Q: The target is a phage tail protein from Hyphomicrobiales, possibly a single domain of it: MDLLTLQPNTITLDLKHPATGENLGVTVELRSLESDEVKAVERQLKNKALKGGRNTVTAEKIDDNTIALLSAAIVSWTFSGDANLGGDKKPACTEANKRKLLAVPALAKQIDVALGDEAAFFALSETA

The starting design is a 63-residue minibinder: SEEDEELEELAFEYLRIALEDEEDVDEDEVAEMQRLIEKAEKINSVKARFLVALAKDVLRRRQ

Structure prediction before any mutation:
């Protein structure tokens, strides 16, 4: 294998109901936390924290930074069936809409868990 | 949760060291942060990843 071709892909994640495990009708495309896009955001947030001192390391600020990193990992999404974001059945994958979705703890958790499995970003097939 | 408590402990120790003059930070404080980093590295979450990266930068800047 040419080791220089060993680079992460995106993955797709079907968001599920936390109690039943059934698909909610939202599929999210994710990039690796090691991607250039996510690393750039991480670097920006880290630099701001080092510059800002105590006020940048409160629980609220850490949670805000976590949401920013999760948002940077979302490439796109597809809403199907009855799934909607505040009544919008075809929400554009904008920063504002990503933050609305990520404000739902059960959904943010599923994305967080998926991002923690780096091996998944080297899988050859995303169909099941 | 236990993981949240570990991350809060790391954040507190990071603040303690980041806000002190270099002369006032002793080897025991550095060792405690390193211990907390090692524990947080076992937590599989974006929050833990960010806190570890931040704490490591603080330790590296003191070398």
């Amino acid at each position: 294998m040419d080791l220089l071709t060993l680079q992460p892909n995106t993955i797709t994640l079907d968001l599920k109901h936390p109690a039943t495990g059934e698909n909610l009708g939202v599929t999210v495309e994710l990039r690796s936390l090691e991607s250039d896009e996510v690393k750039a955001v991480e670097r920006q947030l880290k630099n701001k924290a080092l510059k800002g001192g105590r006020n940048t390391v409160t629980a609220e600020k850490i949670d805000d930074n976590t949401i920013a990193l999760l948002s940077a990992a979302i490439v796109s999404w597809t809403f199907s069936g009855d799934a909607n974001l505040g009544g919008d059945k075809k929400p554009a994958c904008t920063e504002a809409n990503k933050r609305k979705l990520l404000a739902v703890p059960a959904l943010a958790k599923q994305i967080d868990v998926a991002l923690g499995d780096e091996a998944a970003f080297f899988a050859l097939s995303e169909t099941a | 949760s236990e993981e949240d408590e570990e991350l809060e402990e790391l954040a507190f120790e990071y603040l303690r060291i980041a806000l002190e003059d270099e002369e006032d930070v002793d080897e025991d404080e550095v060792a405690e942060m390193q211990r907390l980093i090692e524990k947080a590295e076992k937590i599989n979450s974006v929050k833990a990843r960010f806190l570890v990266a931040l704490a490591k930068d603080v330790l590296r800047r003191r070398q």

Where do they meet?

A: At a mostly helical site. Binder helix 3 sets V46 and F50 against a patch including target L33, L45, T66, L69 and L70, while binder K47, R49 and D57 form salt bridges. Binder helix 1 meets target R54 and V57. These structures and all binding effects are model predictions, so experiments might disagree.

Q: Each trial edits the parent sequence, the best design so far. What does L19→T/V46→W do?

A: Predicted binding is greatly reduced. In the parent sequence, L19 rests on target R54, and V46 nestles among target L33, T66, L69, L70 and D112. The variant cannot be placed reliably. Tryptophan may overfill valine's niche, though either edit could be responsible.

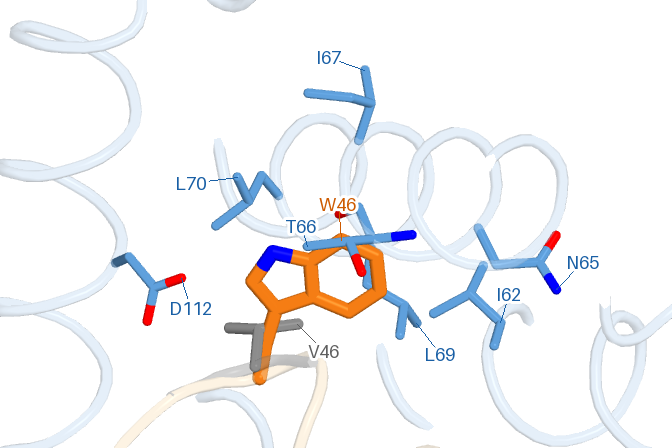
Binder V46→W, overlaid on the earlier pose near target T66, L69, L70 and D112, with the old side chain gray, the new orange and target residues blue. Throughout, dashed lines are the polar contacts of just the one model drawn; the text goes by what most predictions agree on, which may be fewer bonds.

Q: What about S45→A/D57→P?

A: The pair is predicted to be very damaging. Binder S45 only grazes target D112, but D57 forms a salt bridge with target K46. No dependable binding arrangement emerges. Proline removes the charge and lacks the backbone NH that helices use for hydrogen bonding, so it plausibly disrupts helix 3.

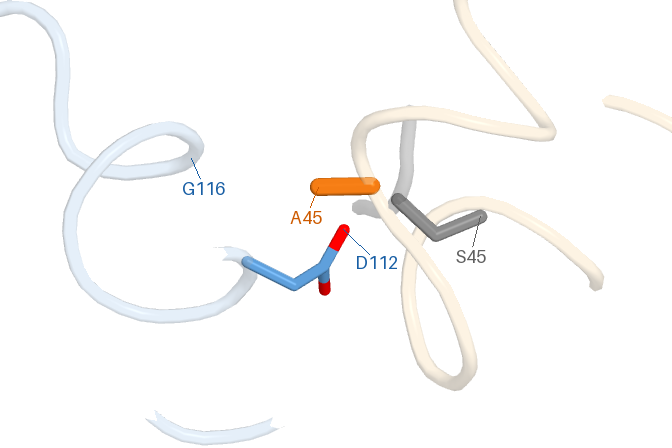
Binder S45→A beside target D112 and G116.

Q: And L19→I/A53→I?

A: The predicted effect is negative. Binder L19 lies against target R54, while A53 lightly touches target E42 and K46. Isoleucine reshapes the first side chain and enlarges the second, but the variant's placement is too uncertain for contacts to explain the loss.

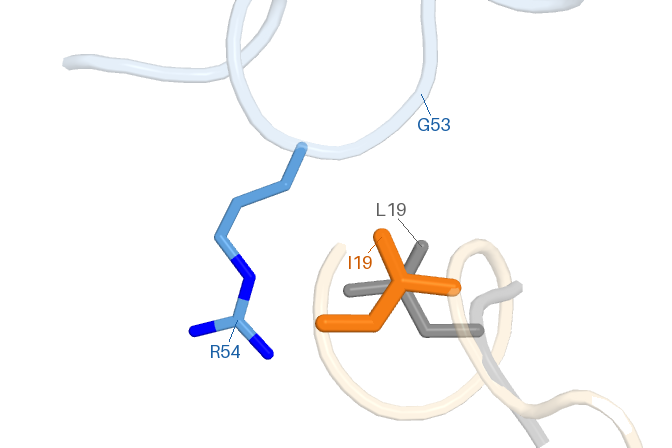
Binder L19→I, overlaid on the earlier pose near target G53 and R54.

Q: How does L15→F/N44→H/K47→R fare?

A: It is predicted to be strongly harmful. Binder L15 contacts target R54 and V57, N44 skims target D112 and G116, and K47 lies along target I62 and T66 while pairing with D63. Every replacement is larger, so crowding is possible, but there is no trustworthy pose to confirm it.

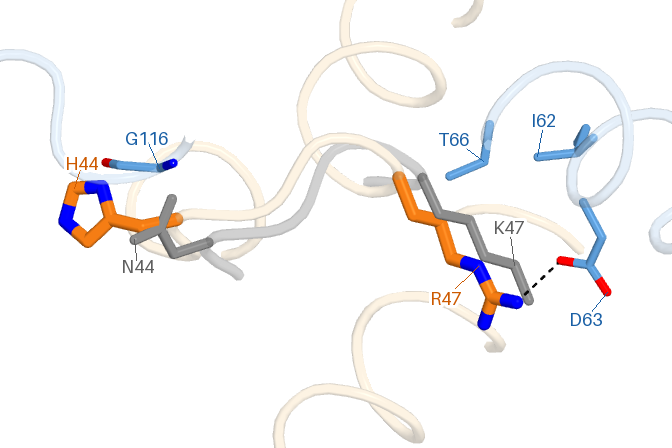
Binder N44→H/K47→R with target I62, D63, T66 and G116.

Q: What happens with A11→S/L19→A?

A: Predicted binding is reduced. In helix 1, S11 keeps alanine's faint touch on target I62 but not V57. Binder A19 merely brushes target R54 and N55, where leucine packed against R54. Binder L15 gains target T58 and A59, yet K47 loses target I62, and both F50 and L54 lose target K46. Editing one helix may thus loosen another.

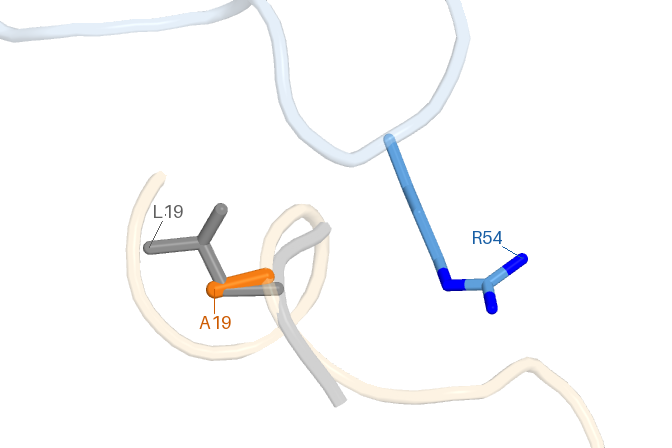
Binder L19→A near target R54, with the old binder overlaid on the new pose.

Q: What about L15→V/S45→F/F50→T?

A: The predicted effect is strongly negative, and the binder's position becomes uncertain. Its F50 normally spans target L45, K46, N65 and L69, which little threonine probably cannot do. Shortening binder L15 beside target V57, or enlarging loop residue S45 near target D112, could also contribute.

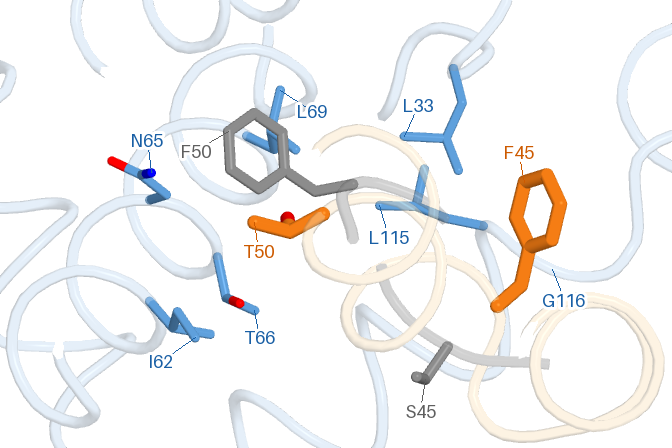
Binder S45→F/F50→T with target L33, N65, L69 and G116.

Q: And R49→K/F50→H/D57→Y?

A: Predicted binding is sharply reduced, with no convincing complex. Binder R49 bridges to target E34 and E42, and D57 to target K46. Lysine may struggle to engage both glutamates, tyrosine drops aspartate's charge, and histidine offers less nonpolar surface than F50 to target L45 and L69.

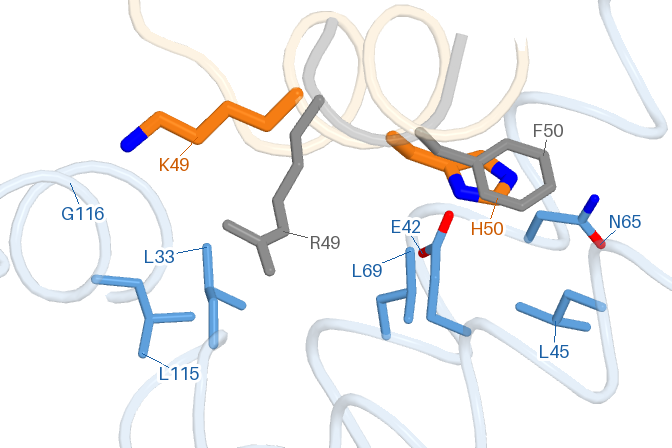
Binder R49→K/F50→H with target L33, E42, L45 and L69.

Q: What does N44→T/R49→E/F50→D do?

A: It is predicted to be highly damaging, and the new contacts cannot be assigned. Binder N44 is peripheral, near target G116. More likely culprits are the acids: one replaces the arginine paired with target E34 and E42, the other the ring against target L45 and L69.

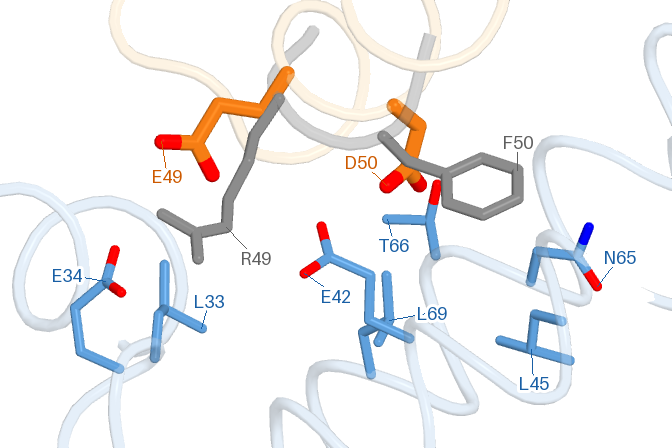
Binder R49→E/F50→D, overlaid on the earlier pose near target E34, E42, L45 and L69.

Q: How about Y14→F/F50→A?

A: Predicted binding is greatly reduced, so the starting design remains the parent sequence. Binder Y14, against target V57, loses only a hydroxyl, whereas F50 loses its whole ring. The variant has no reliable pose, but a gap beside target L45 and L69 seems the likelier cause.

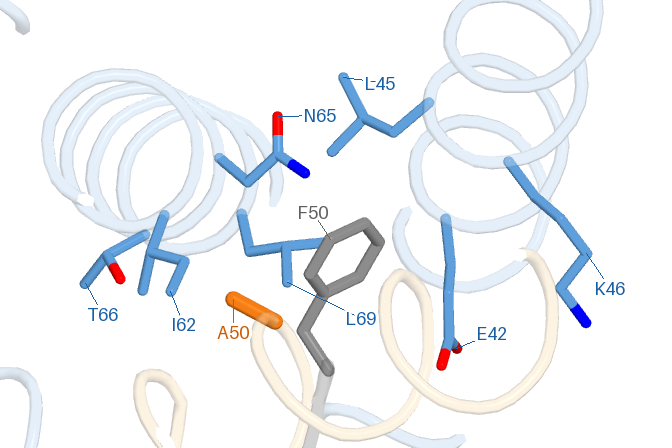
Binder F50→A among target L45, K46, N65 and L69.

Q: What happens with F12→L/L15→I/D57→E?

A: Predicted binding is greatly improved, and this becomes the parent sequence. Binder F12 has no consistent contact, whereas L12 settles on target V57 and A59. Binder I15 gives up leucine's packing and only grazes target V57, while the unedited R16 gains hydrogen bonds to the backbone of target R54 and V57, despite R54's like charge. On helix 3, E57 loses aspartate's salt bridge but lies against target L50 as well as K46. Helix 1 may be better seated, though no single edit can take the credit.

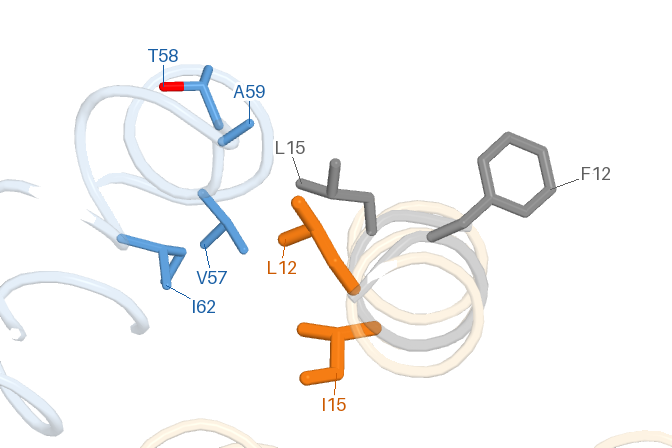
Binder F12→L/L15→I near target V57, T58 and A59, with the old binder overlaid on the new pose.

Q: And A40→V/A53→V?

A: This is predicted to be advantageous, and both edits join the parent sequence. Binder position 40, in helix 2, makes no lasting contact either way. Binder V53 turns alanine's light touch on target E42 and K46 into packing, plausibly using the carbon stems of those charged residues. Binder L12 also gains target T58, while L19 loses target R54 and N44 loses target G116. Isoleucine at 53 fared worse earlier, perhaps through extra bulk or its accompanying edit.

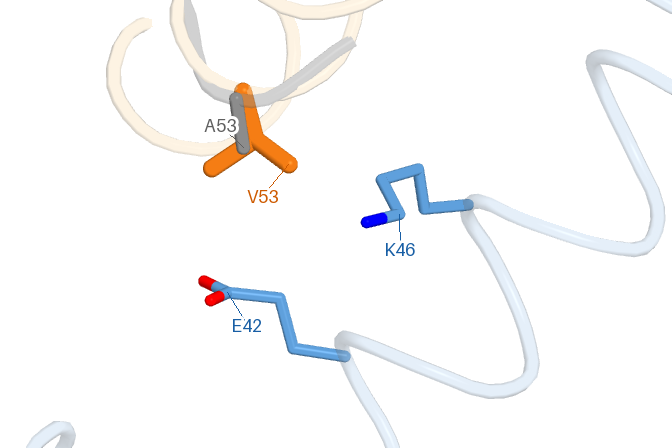
Binder A53→V beside target E42 and K46.

Q: What does I15→W/R16→K/L51→R do?

A: It is predicted to be very harmful. Binder K16 still touches target V57 but loses arginine's hydrogen bonds to the target backbone, and the salt bridge from binder E20 to target R54 disappears. Binder W15 loses even isoleucine's faint contact, while R51, like leucine, rests on target I62. Some packing appears elsewhere, but apparently too little to replace the polar network.

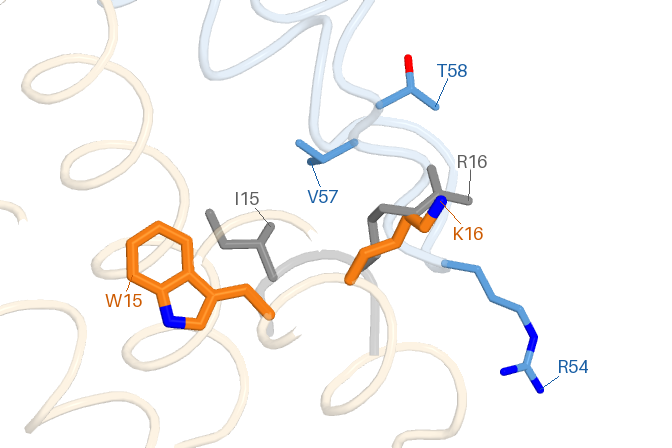
Binder I15→W/R16→K with target R54, V57 and T58.

Q: How does L10→Q/R61→Q/R62→N fare?

A: Predicted binding is essentially unchanged, and the parent sequence stays. Binder positions 10 and 62 make no steady contact before or after. Binder Q61 only brushes target L50, where arginine packed, and L19 regains target R54. These outlying positions seem to accept neutral polar residues.

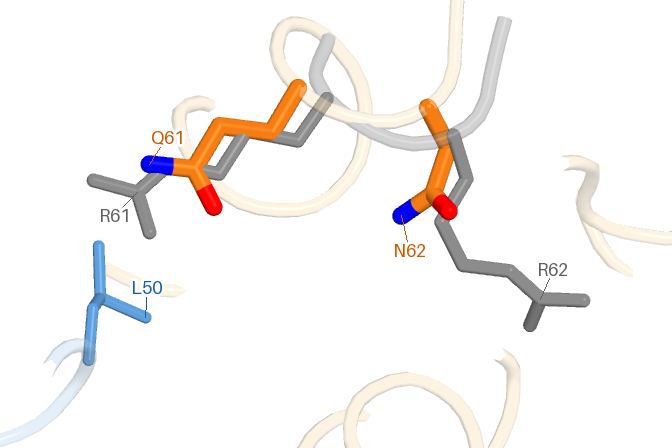
Binder R61→Q/R62→N with target L50.

Q: What about I37→V/F50→Y/V58→I?

A: It is predicted to be tolerated, with no clear gain, and is not carried forward. Binder Y50 keeps the ring against target L45, I62, N65 and L69, losing E42 and K46 but adding hydrogen bonds to target N65 and the L45 backbone. Binder I58 meets target L50 more fully than valine, and position 37 stays off the interface. Retaining a six-membered aromatic ring probably preserves the fit.

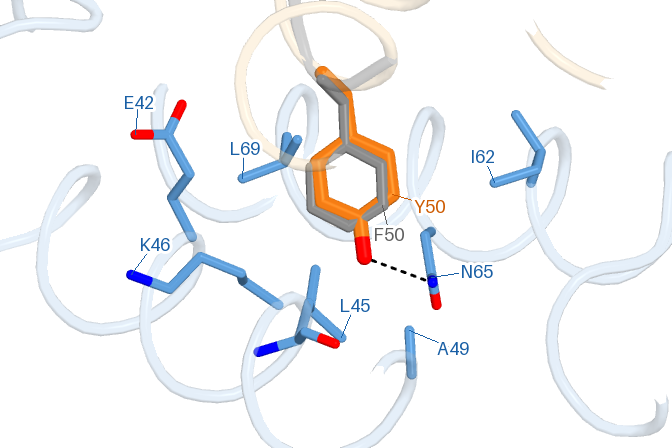
Binder F50→Y among target L45, I62, N65 and L69.

Q: And R16→N/V46→L/R49→E?

A: The predicted effect is strongly negative. Binder E49 faces target E34 and E42 with like charge, so repulsion probably replaces arginine's salt bridges. Binder N16 bonds to the backbone of target N55, T56 and V57 but loses R54. Binder L46 retains most of valine's contacts, including the backbone hydrogen bond to target D112, but no longer packs against that residue.

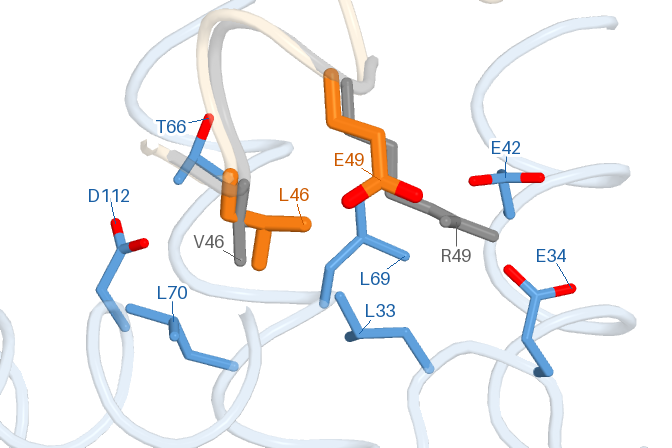
Binder V46→L/R49→E with target E34, E42, L69 and D112.

Q: What happens with K47→Y/R49→I/L54→E?

A: Predicted binding is greatly reduced, and the binder shifts. Its Y47 keeps target I62 but loses T66 and the D63 salt bridge, while I49 only skims target E42 and K46. Binder E54 leaves leucine's partners, target K46 and L50, for target V57, I62 and a salt bridge with K61. Binder L12 loses target V57 and T58. New charge pairs, including binder E5 with target K109, apparently cannot compensate.

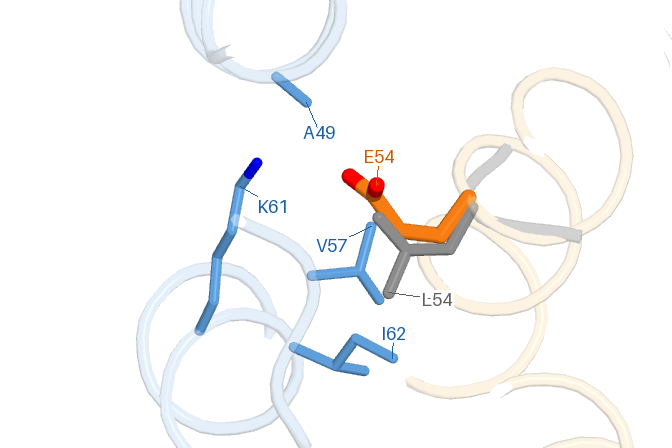
Binder L54→E near target V57, K61 and I62, with the old binder overlaid on the new pose.

Q: How about I17→E/V46→Y/K47→R?

A: It is predicted to be highly damaging. Binder position 17 grazes target R54 either way. Binder Y46 gains a hydrogen bond to target E42 but loses packing on target T66 and D112. Binder R47 keeps target I62 and D63, yet also loses T66. Poorer fit there may matter, though these modest changes do not fully explain so large a drop.

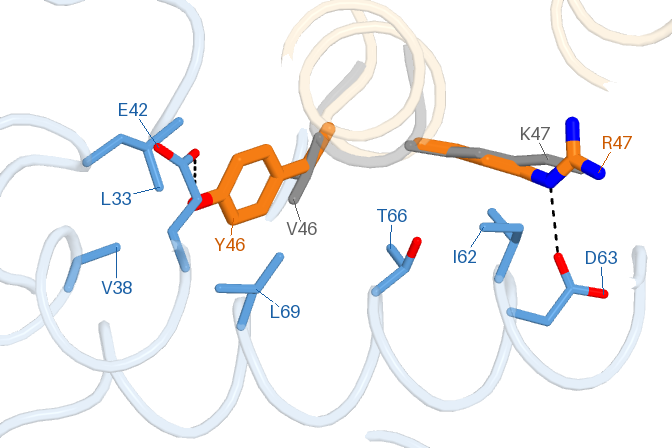
Binder V46→Y/K47→R with target E42, I62, D63 and T66.

Q: Which design comes out best overall?

A: The one carrying F12→L/L15→I/A40→V/A53→V/D57→E, with a confidently modelled interface and greatly improved predicted binding over the start: SEEDEELEELALEYIRIALEDEEDVDEDEVAEMQRLIEKVEKINSVKARFLVVLAKEVLRRRQ

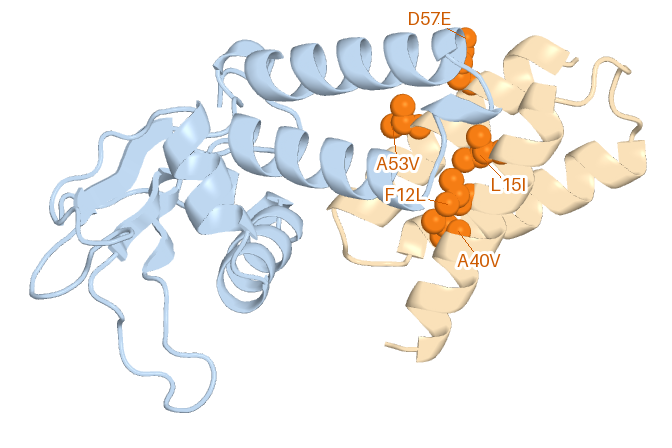
The whole final complex, with the target pale blue, the binder pale orange and side chains that differ from the start as orange spheres.

Q: So what does this target want from a binder?

A: Because edits come in groups, preferences at single positions are inferences. On binder helix 3, the predictions favor compact V46 against target L33, T66, L69 and L70, and phenylalanine or tyrosine at 50 against target L45 and L69. Binder V53, L54 and E57 extend the packing across target E42, K46 and L50. Alongside, they favor positive charges of particular shapes: binder K47 for target D63, and R49 for target E34 and E42.

On helix 1, they favor leucines at 12 and 19 around target V57, arginine at 16 to hydrogen-bond the target backbone, and E20 to pair with target R54. Binder positions 10, 37, 58, 61 and 62 look more permissive.

The predictions argue against enlarging binder position 46, replacing the arginines at 16 and 49, putting small residues or histidine at 50, placing acids at 49, 50 or 54, and introducing proline into helix 3.